Interviewer: The target is a protein-L-isoaspartate O-methyltransferase from Pseudomonadota: MHPLLLHHNQPFSFLHTLNFNRLRKRMVENQLYPHNVTDERVLEAFRSIPREKFLPDALHPVAYSDALLQVFPERYMIPPFMLGRLIQALNPQNSDATLVIGDVTGYTSALLSGLSGGVVSLIPETLSESHVEAIKEVLNTYSPNPVILKQGSLEKGAPLYAPYTHLFFDGSVPYFPKNLLEALMTKGSAIAMLWKTSHLAKATLYKKTDTTSSEQILFEGFLPLLSEFKQKHSFSF

The starting nanobody, numbered sequentially along its chain, is: EVQLVESGGGLVQAGESLRLSCAASGSIFDISIMGWYRQPPGKQREGVAAILRSDGTDYAESVKGRFAISKANAKNTVYLQMNSLRPEDTAVYYCKVQTLRGIYWGQGTQVTVSS

Modelled complex:
Amino acid sequence: MHPLLLHHNQPFSFLHTLNFNRLRKRMVENQLYPHNVTDERVLEAFRSIPREKFLPDALHPVAYSDALLQVFPERYMIPPFMLGRLIQALNPQNSDATLVIGDVTGYTSALLSGLSGGVVSLIPETLSESHVEAIKEVLNTYSPNPVILKQGSLEKGAPLYAPYTHLFFDGSVPYFPKNLLEALMTKGSAIAMLWKTSHLAKATLYKKTDTTSSEQILFEGFLPLLSEFKQKHSFSF
Amino acid sequence: EVQLVESGGGLVQAGESLRLSCAASGSIFDISIMGWYRQPPGKQREGVAAILRSDGTDYAESVKGRFAISKANAKNTVYLQMNSLRPEDTAVYYCKVQTLRGIYWGQGTQVTVSS
């Protein structure tokens, strides 16, 4: 009888040699601070949520890269500097209810669950059951507060849980969908990278008022369209 | 003053249907969402169905395919058609109306489904 056969002493994956706590701290210091992400609540959310746990194992070595990561076919994760700027500009508070649109990893939803009083995460109808269950598992494990996960049409939103004070798009979109804006409270805000060309998207903050609405361009960058919005350009199979 | 008048609740047997209605009275502008919510005995209130001004609909997974929400805009009225009722659908059902001025709730109507 070999004593080791009675233990769950499996070696950690070779990824345990990466110091993810150090990499996460450096992400805050070297990616967020230099891009004017200075709100301490936002910074603490980035320090406390393990980004690598929301990624396939193969991507763990680059989990904290300041680059656009393709996490699944046609699916991209927002770079940390851009995500931090978008979240800070949206500025959700503990009394707020936020709808997150198109977060296919759960990472953005977990970050926002520590900032907003309530989070509903709307994910595409096209995700497989195993993919949806994987998102549920990481949110249950790593989200500081519960996240309501809803599968449905991204353009139709999740009106069952309306009203929302804030909308966050976890990928670029060509416009703010009308159905989503209808679910937004008066004085509520929505933020997205609005896609302009293959090389340009504009971070845009929408604010709903009693009489009109306003849009403010905050910065420029590049972020691919959420996959569900590409079909308007006739490239579906 | 906005008031919500609910009707259509009652006692039915499993497999039967009910239709709830909720009429909003008073001067109402800018209704953006109407919906139905329920509170089962001893449980927290939960969402059942919602409908947007633009006719987009949303349903709780437990009622999808059995319940249908609709509205009559000229009457400021929202309906819930409840088919294939089950004992677990037993609850107080509440109408909710969202406007730019606020959120309004009905007093609730009891639905009881026996086996």
């Amino acid at each position: 009888m070999h004593p080791l056969l009675l233990h769950h002493n499996q070696p950690f994956s070779f990824l345990h040699t990466l110091n993810f706590n150090r990499l996460r701290k450096r992400m805050v210091e070297n990616q967020l601070y230099p891009h004017n992400v200075t709100d301490e609540r936002v910074l603490e959310a980035f320090r406390s949520i393990p980004r690598e746990k929301f990624l396939p194992d193969a991507l763990h070595p680059v989990a904290y890269s300041d680059a656009l990561l393709q996490v699944f076919p046609e699916r991209y994760m927002i770079p940390p500097f851009m995500l931090g700027r978008l979240i800070q500009a949206l500025n959700p508070q503990n009394s707020d209810a936020t709808l997150v649109i198109g977060d296919v990893t759960g990472y953005t939803s977990a970050l926002l669950s520590g900032l907003s009083g309530g989070v509903v995460s709307l994910i595409p109808e096209t995700l497989s059951e195993s993919h949806v269950e994987a998102i549920k598992e990481v949110l249950n494990t790593y989200s500081p507060n519960p996240v309501i996960l809803k599968q449905g049409s991204l353009e139709k939103g999740a009106p069952l849980y309306a009203p929302y004070t804030h909308l966050f798009f976890d990928g670029s979109v060509p416009y703010f969908p009308k159905n989503l804006l209808e679910a937004l409270m008066t004085k509520g805000s929505a933020i997205a990278m609005l896609w302009k060309t293959s090389h340009l998207a504009k971070a845009t903050l929408y604010k709903k008022t009693d009489t009109t609405s306003s849009e403010q361009i905050l910065f420029e960058g590049f972020l691919p369209l959420l996959s569900e919005f590409k079909q308007k350009h006739s490239f579906s199979f | 003053e906005v008031q919500l008048v609910e009707s259509g609740g009652g006692l039915v047997q499993a497999g039967e249907s009910l239709r709830l209605s909720c009429a909003a009275s008073g001067s109402i502008f800018d209704i953006s969402i109407m919906g139905w919510y329920r509170q089962p005995p001893g449980k927290q209130r939960e969402g059942v169905a919602a409908i947007l001004r633009s006719d987009g609909t949303d349903y709780a997974e437990s009622v999808k395919g059995r319940f249908a929400i609709s509205k009559a805009n000229a009457k400021n009225t929202v309906y819930l058609q409840m088919n294939s009722l089950r004992p677990e659908d037993t609850a107080v059902y509440y109408c909710k109306v969202q406007t730019l001025r606020g959120i309004y709730w009905g007093q609730g109507t009891q639905v009881t489904v026996s086996s």

Designer: Every structure and binding outcome here is computed rather than measured.

Interviewer: In the binder's CDR2, Ala50 rests against target Pro159 and Leu160, and Leu52 against target Pro159 and Asn179. Is Ala50Asp+Leu52Gly tolerated without loss of affinity?

Designer: No, predicted affinity falls sharply, and no reliable complex emerges. A charge beside nonpolar residues could be costly, as could removing a side chain, but this step can't separate the two.

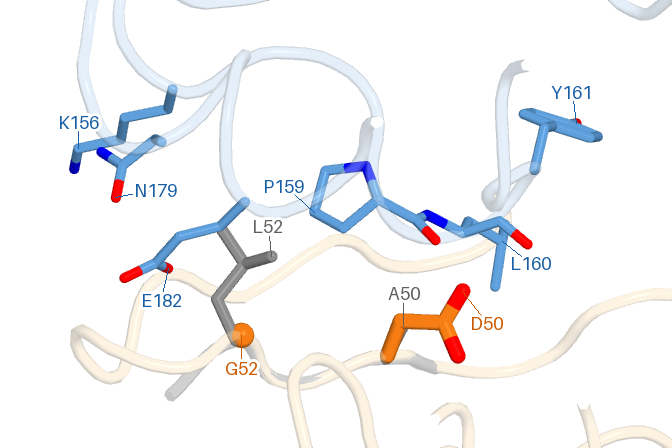
Ala50Asp+Leu52Gly overlaid on the parent pose near target Pro159, Leu160 and Asn179, with old side chains gray, new ones orange and target residues blue. These views use one predicted model apiece and draw its polar contacts as dashes; the description keeps to bonds found in a majority of the models.

Interviewer: Binder Arg53 grazes target Glu182, while binder Ser54 hydrogen-bonds to target Asn179 and Glu182. True or false: Arg53Tyr+Ser54Pro would boost affinity.

Designer: False; modelled affinity goes far down, and the binder's placement is uncertain. Proline lacks both serine's hydroxyl and a backbone NH, which may matter, though the tyrosine could contribute.

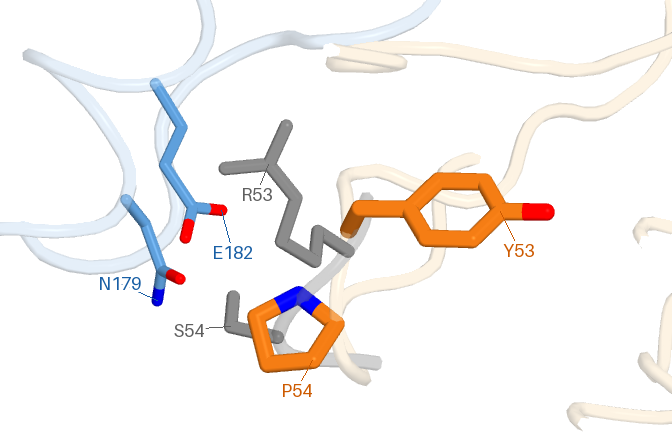
Arg53Tyr+Ser54Pro overlaid on the parent pose beside target Asn179 and Glu182.

Interviewer: Binder Leu52 lies against target Pro159 and Asn179, and binder Tyr59 bonds through its backbone to target Lys150. What is the net effect of Leu52Val+Tyr59Trp?

Designer: A large net loss in predicted binding, with no trustworthy pose. Valine has less reach than leucine and tryptophan adds bulk; this pair alone can't say which matters.

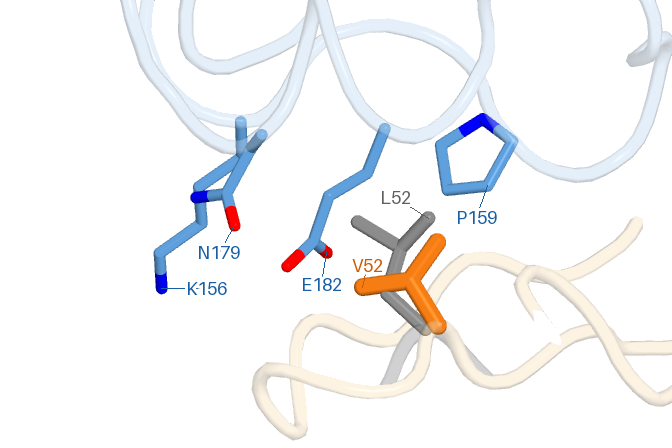
Leu52Val overlaid on the parent pose near target Pro159 and Asn179.

Interviewer: Binder Asp58 forms a salt bridge with target Lys150, contacts target Pro159 and Leu160, and hydrogen-bonds to the latter's backbone. Binder Tyr59 also bonds to that lysine. Is binding enhanced by Asp58Ala+Tyr59Phe?

Designer: No, it is predicted to be greatly diminished, with no dependable complex. Phenylalanine could still make a backbone bond, so I suspect the missing carboxylate, without proof.

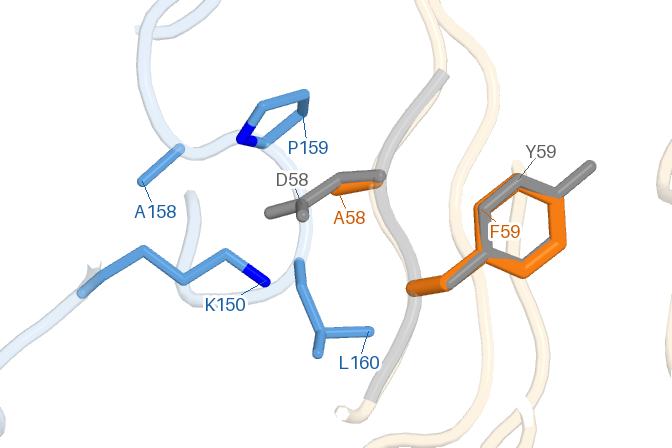
Asp58Ala+Tyr59Phe overlaid on the parent pose near target Lys150, Pro159 and Leu160.

Interviewer: Is Arg53Glu+Ser54Arg tolerated, given that binder Arg53 brushes target Glu182 and binder Ser54 bonds to target Asn179 and Glu182?

Designer: No, much of the computed affinity is lost, and the pose is unresolved. The new glutamate may repel target Glu182, or arginine may be too long for serine's place.

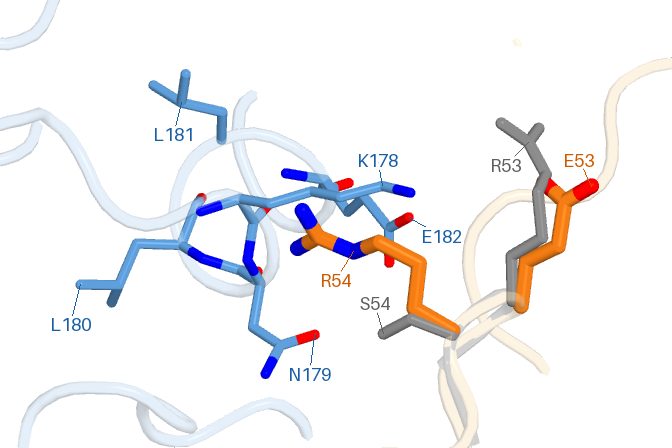
Arg53Glu+Ser54Arg overlaid on the parent pose near target Lys178, Asn179 and Glu182.

Interviewer: Binder Ser54 bonds to target Asn179 and Glu182, and binder Asp58 pairs with target Lys150. True or false: Ser54Thr+Asp58Tyr would boost affinity.

Designer: False; expected affinity drops steeply, without a credible pose. Threonine keeps a hydroxyl but adds a branch, while tyrosine gives up the charge. Either could be responsible.

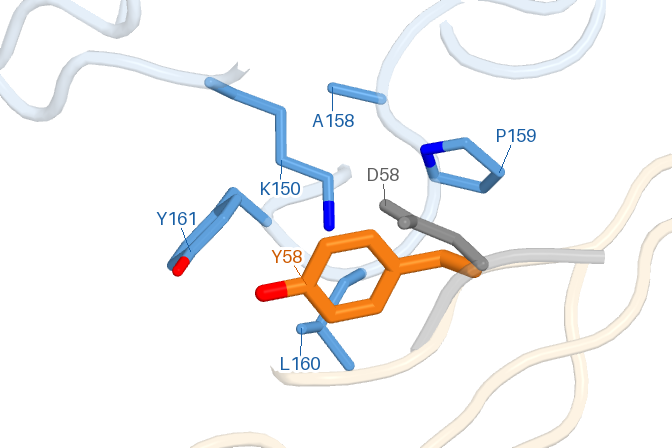
Asp58Tyr overlaid on the parent pose near target Lys150, Pro159 and Leu160.

Interviewer: Binder Asp58 holds target Lys150, and Ile103 in the binder's CDR3 leans on target Pro163. What is the net effect of Asp58His+Ile103Val?

Designer: A heavy predicted loss, with no convincing arrangement. Histidine can't replace a negative charge, and the shorter valine may also cover the proline less well.

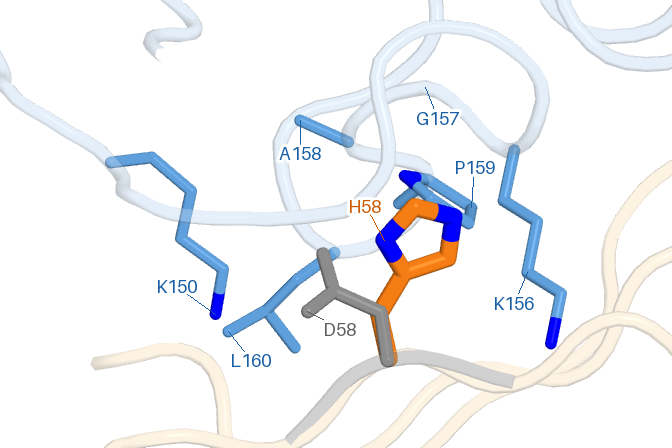
Asp58His overlaid on the parent pose near target Lys150, Pro159 and Leu160.

Interviewer: Besides binder Asp58's salt bridge to target Lys150, there is binder Leu100, which skims target Thr186, Lys208 and Asp210. Is binding enhanced by Asp58Gln+Leu100Pro?

Designer: No, modelled binding is far weaker and the pose unreliable. Proline may distort CDR3. Still, four different replacements of binder Asp58 accompany large losses, suggesting its charge and size matter, although each comes with a second edit.

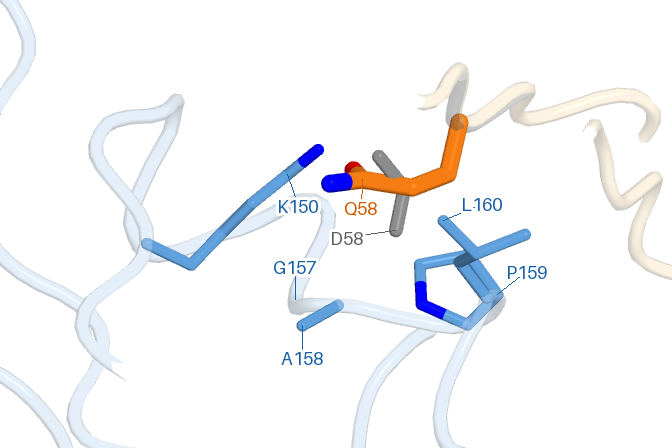
Asp58Gln overlaid on the parent pose near target Lys150, Pro159 and Leu160.

Interviewer: Is Ser54Ile tolerated on its own, replacing the binder serine that bonds to target Asn179 and Glu182?

Designer: No, predicted affinity is lost, though less drastically, and the pose is doubtful. Isoleucine brings branched, nonpolar bulk to a polar spot. A preference for a small hydrogen-bonding side chain would fit all the variants here.

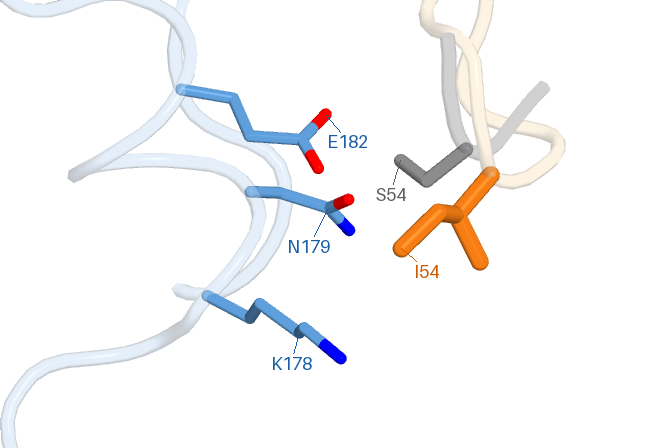
Ser54Ile beside target Lys178, Asn179 and Glu182.

Interviewer: True or false: Leu52Val alone, changing the binder's contact with target Pro159 and Asn179, would boost affinity.

Designer: False; computed affinity plunges, with no settled pose. So the earlier loss needn't involve Tyr59Trp. Valine probably gives up leucine's reach and offers nothing in return.

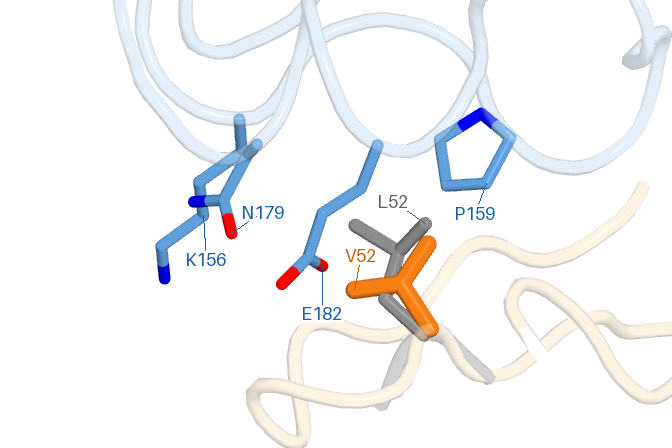
Leu52Val overlaid on the parent pose near target Pro159, Asn179 and Glu182.

Interviewer: Ser32 in the binder's CDR1 hardly reaches target Glu182, and binder Leu52 sits against target Pro159 and Asn179. What is the net effect of Ser32Asn+Leu52Thr?

Designer: A large net gain in predicted binding, so this becomes the parent sequence. Binder Asn32 settles against target Glu182. Binder Thr52 keeps the proline contact and hydrogen-bonds to target Asn179 and Glu182. Binder Ile33 gains contact with target Pro159 and Glu182, and binder Arg53's backbone bonds to that glutamate, while binder Ser54 loses its bond to target Asn179.

Threonine is shaped much like valine, so its hydroxyl plausibly makes the difference by satisfying polar neighbours. But neither edit appears alone, so the credit stays with the pair.

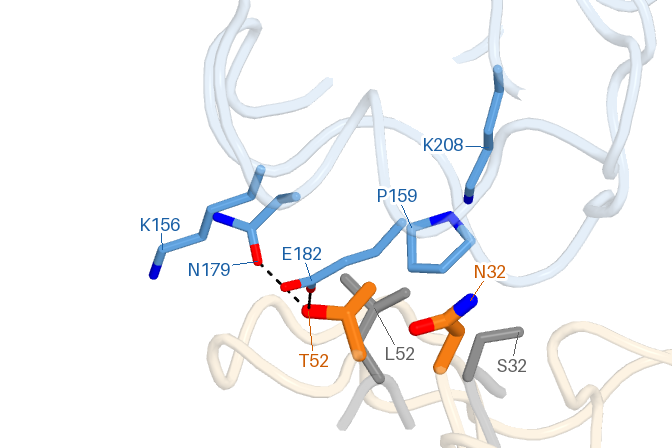
Ser32Asn+Leu52Thr near target Pro159, Asn179 and Glu182.

Interviewer: In this parent sequence, Gly56 of CDR2 makes a backbone hydrogen bond to target Asn179. Is binding enhanced by Gly56Asn?

Designer: No, it is diminished in the prediction. The new asparagine bonds to target Lys156's backbone and touches that residue and target Asn179. However, binder Asn32 and Ile33 lose contact with target Glu182, and binder Thr52 loses its bond to target Asn179. The added side chain seems to shift the loop at its neighbours' expense.

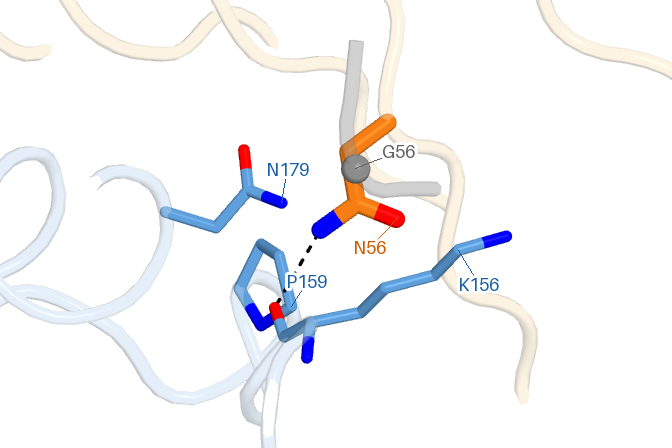
Gly56Asn near target Lys156, Pro159 and Asn179.

Interviewer: Binder Ile103 rests on target Pro163. Is Ile103Trp tolerated without loss of affinity?

Designer: No, expected affinity falls a long way, and no clear pose remains. Aromatic rings often stack well on proline, but tryptophan may be too large for this space.

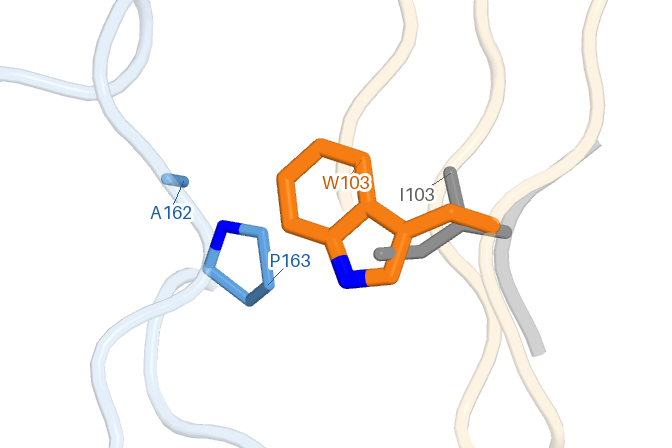
Ile103Trp overlaid on the parent pose beside target Ala162 and Pro163.

Interviewer: Ile33 in the binder's CDR1 touches target Pro159, Glu182 and Ala183. True or false: Ile33Val would boost affinity.

Designer: True, predicted affinity goes up, and the edit joins the parent sequence. Binder Val33 contacts target Ala162 instead, and binder Gln98 gains a hydrogen bond to target Glu182's backbone. The smaller side chain may let the surfaces settle together, though the contacts don't fully explain the gain.

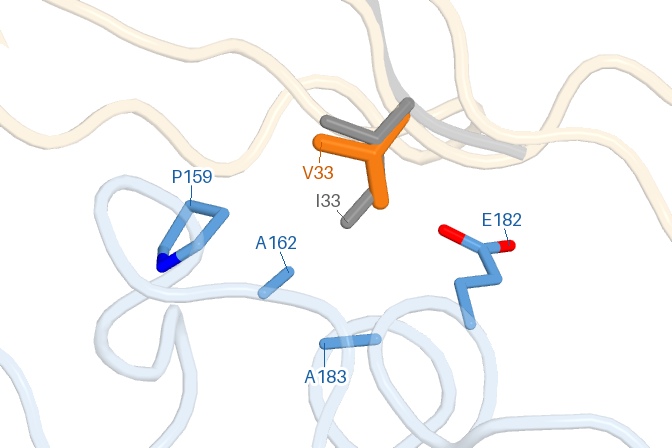
Ile33Val among target Pro159, Ala162, Glu182 and Ala183.

Interviewer: Asp55 in the binder's CDR2 has only a glancing contact with target Asn179. What is the net effect of Asp55Gly?

Designer: Essentially no net effect on modelled binding, so the parent sequence stays. Glycine makes similarly faint contact, suggesting the aspartate contributes little.

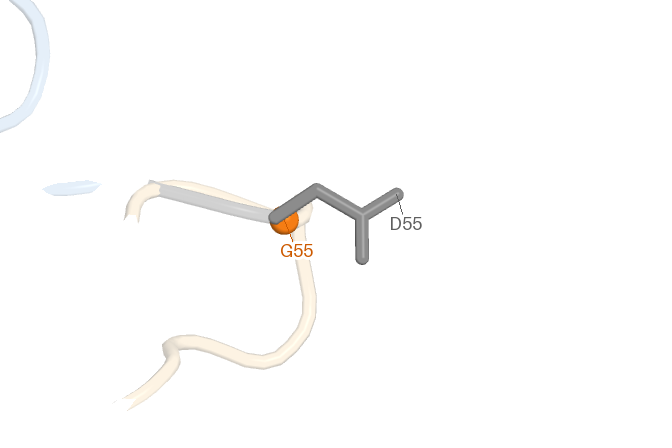
Asp55Gly, with no target residue close enough to be drawn.

Interviewer: Which design comes out best overall?

Designer: The one carrying Ser32Asn+Ile33Val+Leu52Thr, with a confidently modelled interface and far better predicted binding than the start: EVQLVESGGGLVQAGESLRLSCAASGSIFDINVMGWYRQPPGKQREGVAAITRSDGTDYAESVKGRFAISKANAKNTVYLQMNSLRPEDTAVYYCKVQTLRGIYWGQGTQVTVSS

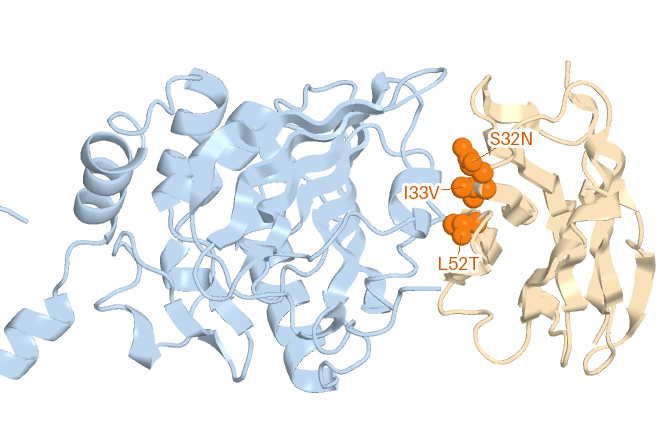
The final complex, with the target pale blue, the binder pale orange and the changed side chains as orange spheres.

Interviewer: What does this target want from a binder?

Designer: The predictions favor compact polar side chains facing target Asn179 and Glu182: binder Thr52 and Ser54, with Asn32 alongside and glycine at 56. They also appear to favor binder Asp58, pairing with target Lys150 and bonding to target Leu160's backbone.

Along the target's loop from Pro159 to Pro163, they favor modest nonpolar side chains: binder Val33, Ala50 and Ile103. Binder Tyr37, Lys96 and Gln98 add hydrogen bonds to the target backbone, though their importance is untested, and binder position 55 looks permissive.

On the binder, avoid valine at 52, isoleucine at 54, asparagine at 56 and tryptophan at 103, each of which lowers predicted binding by itself, and be wary of removing the charge at 58.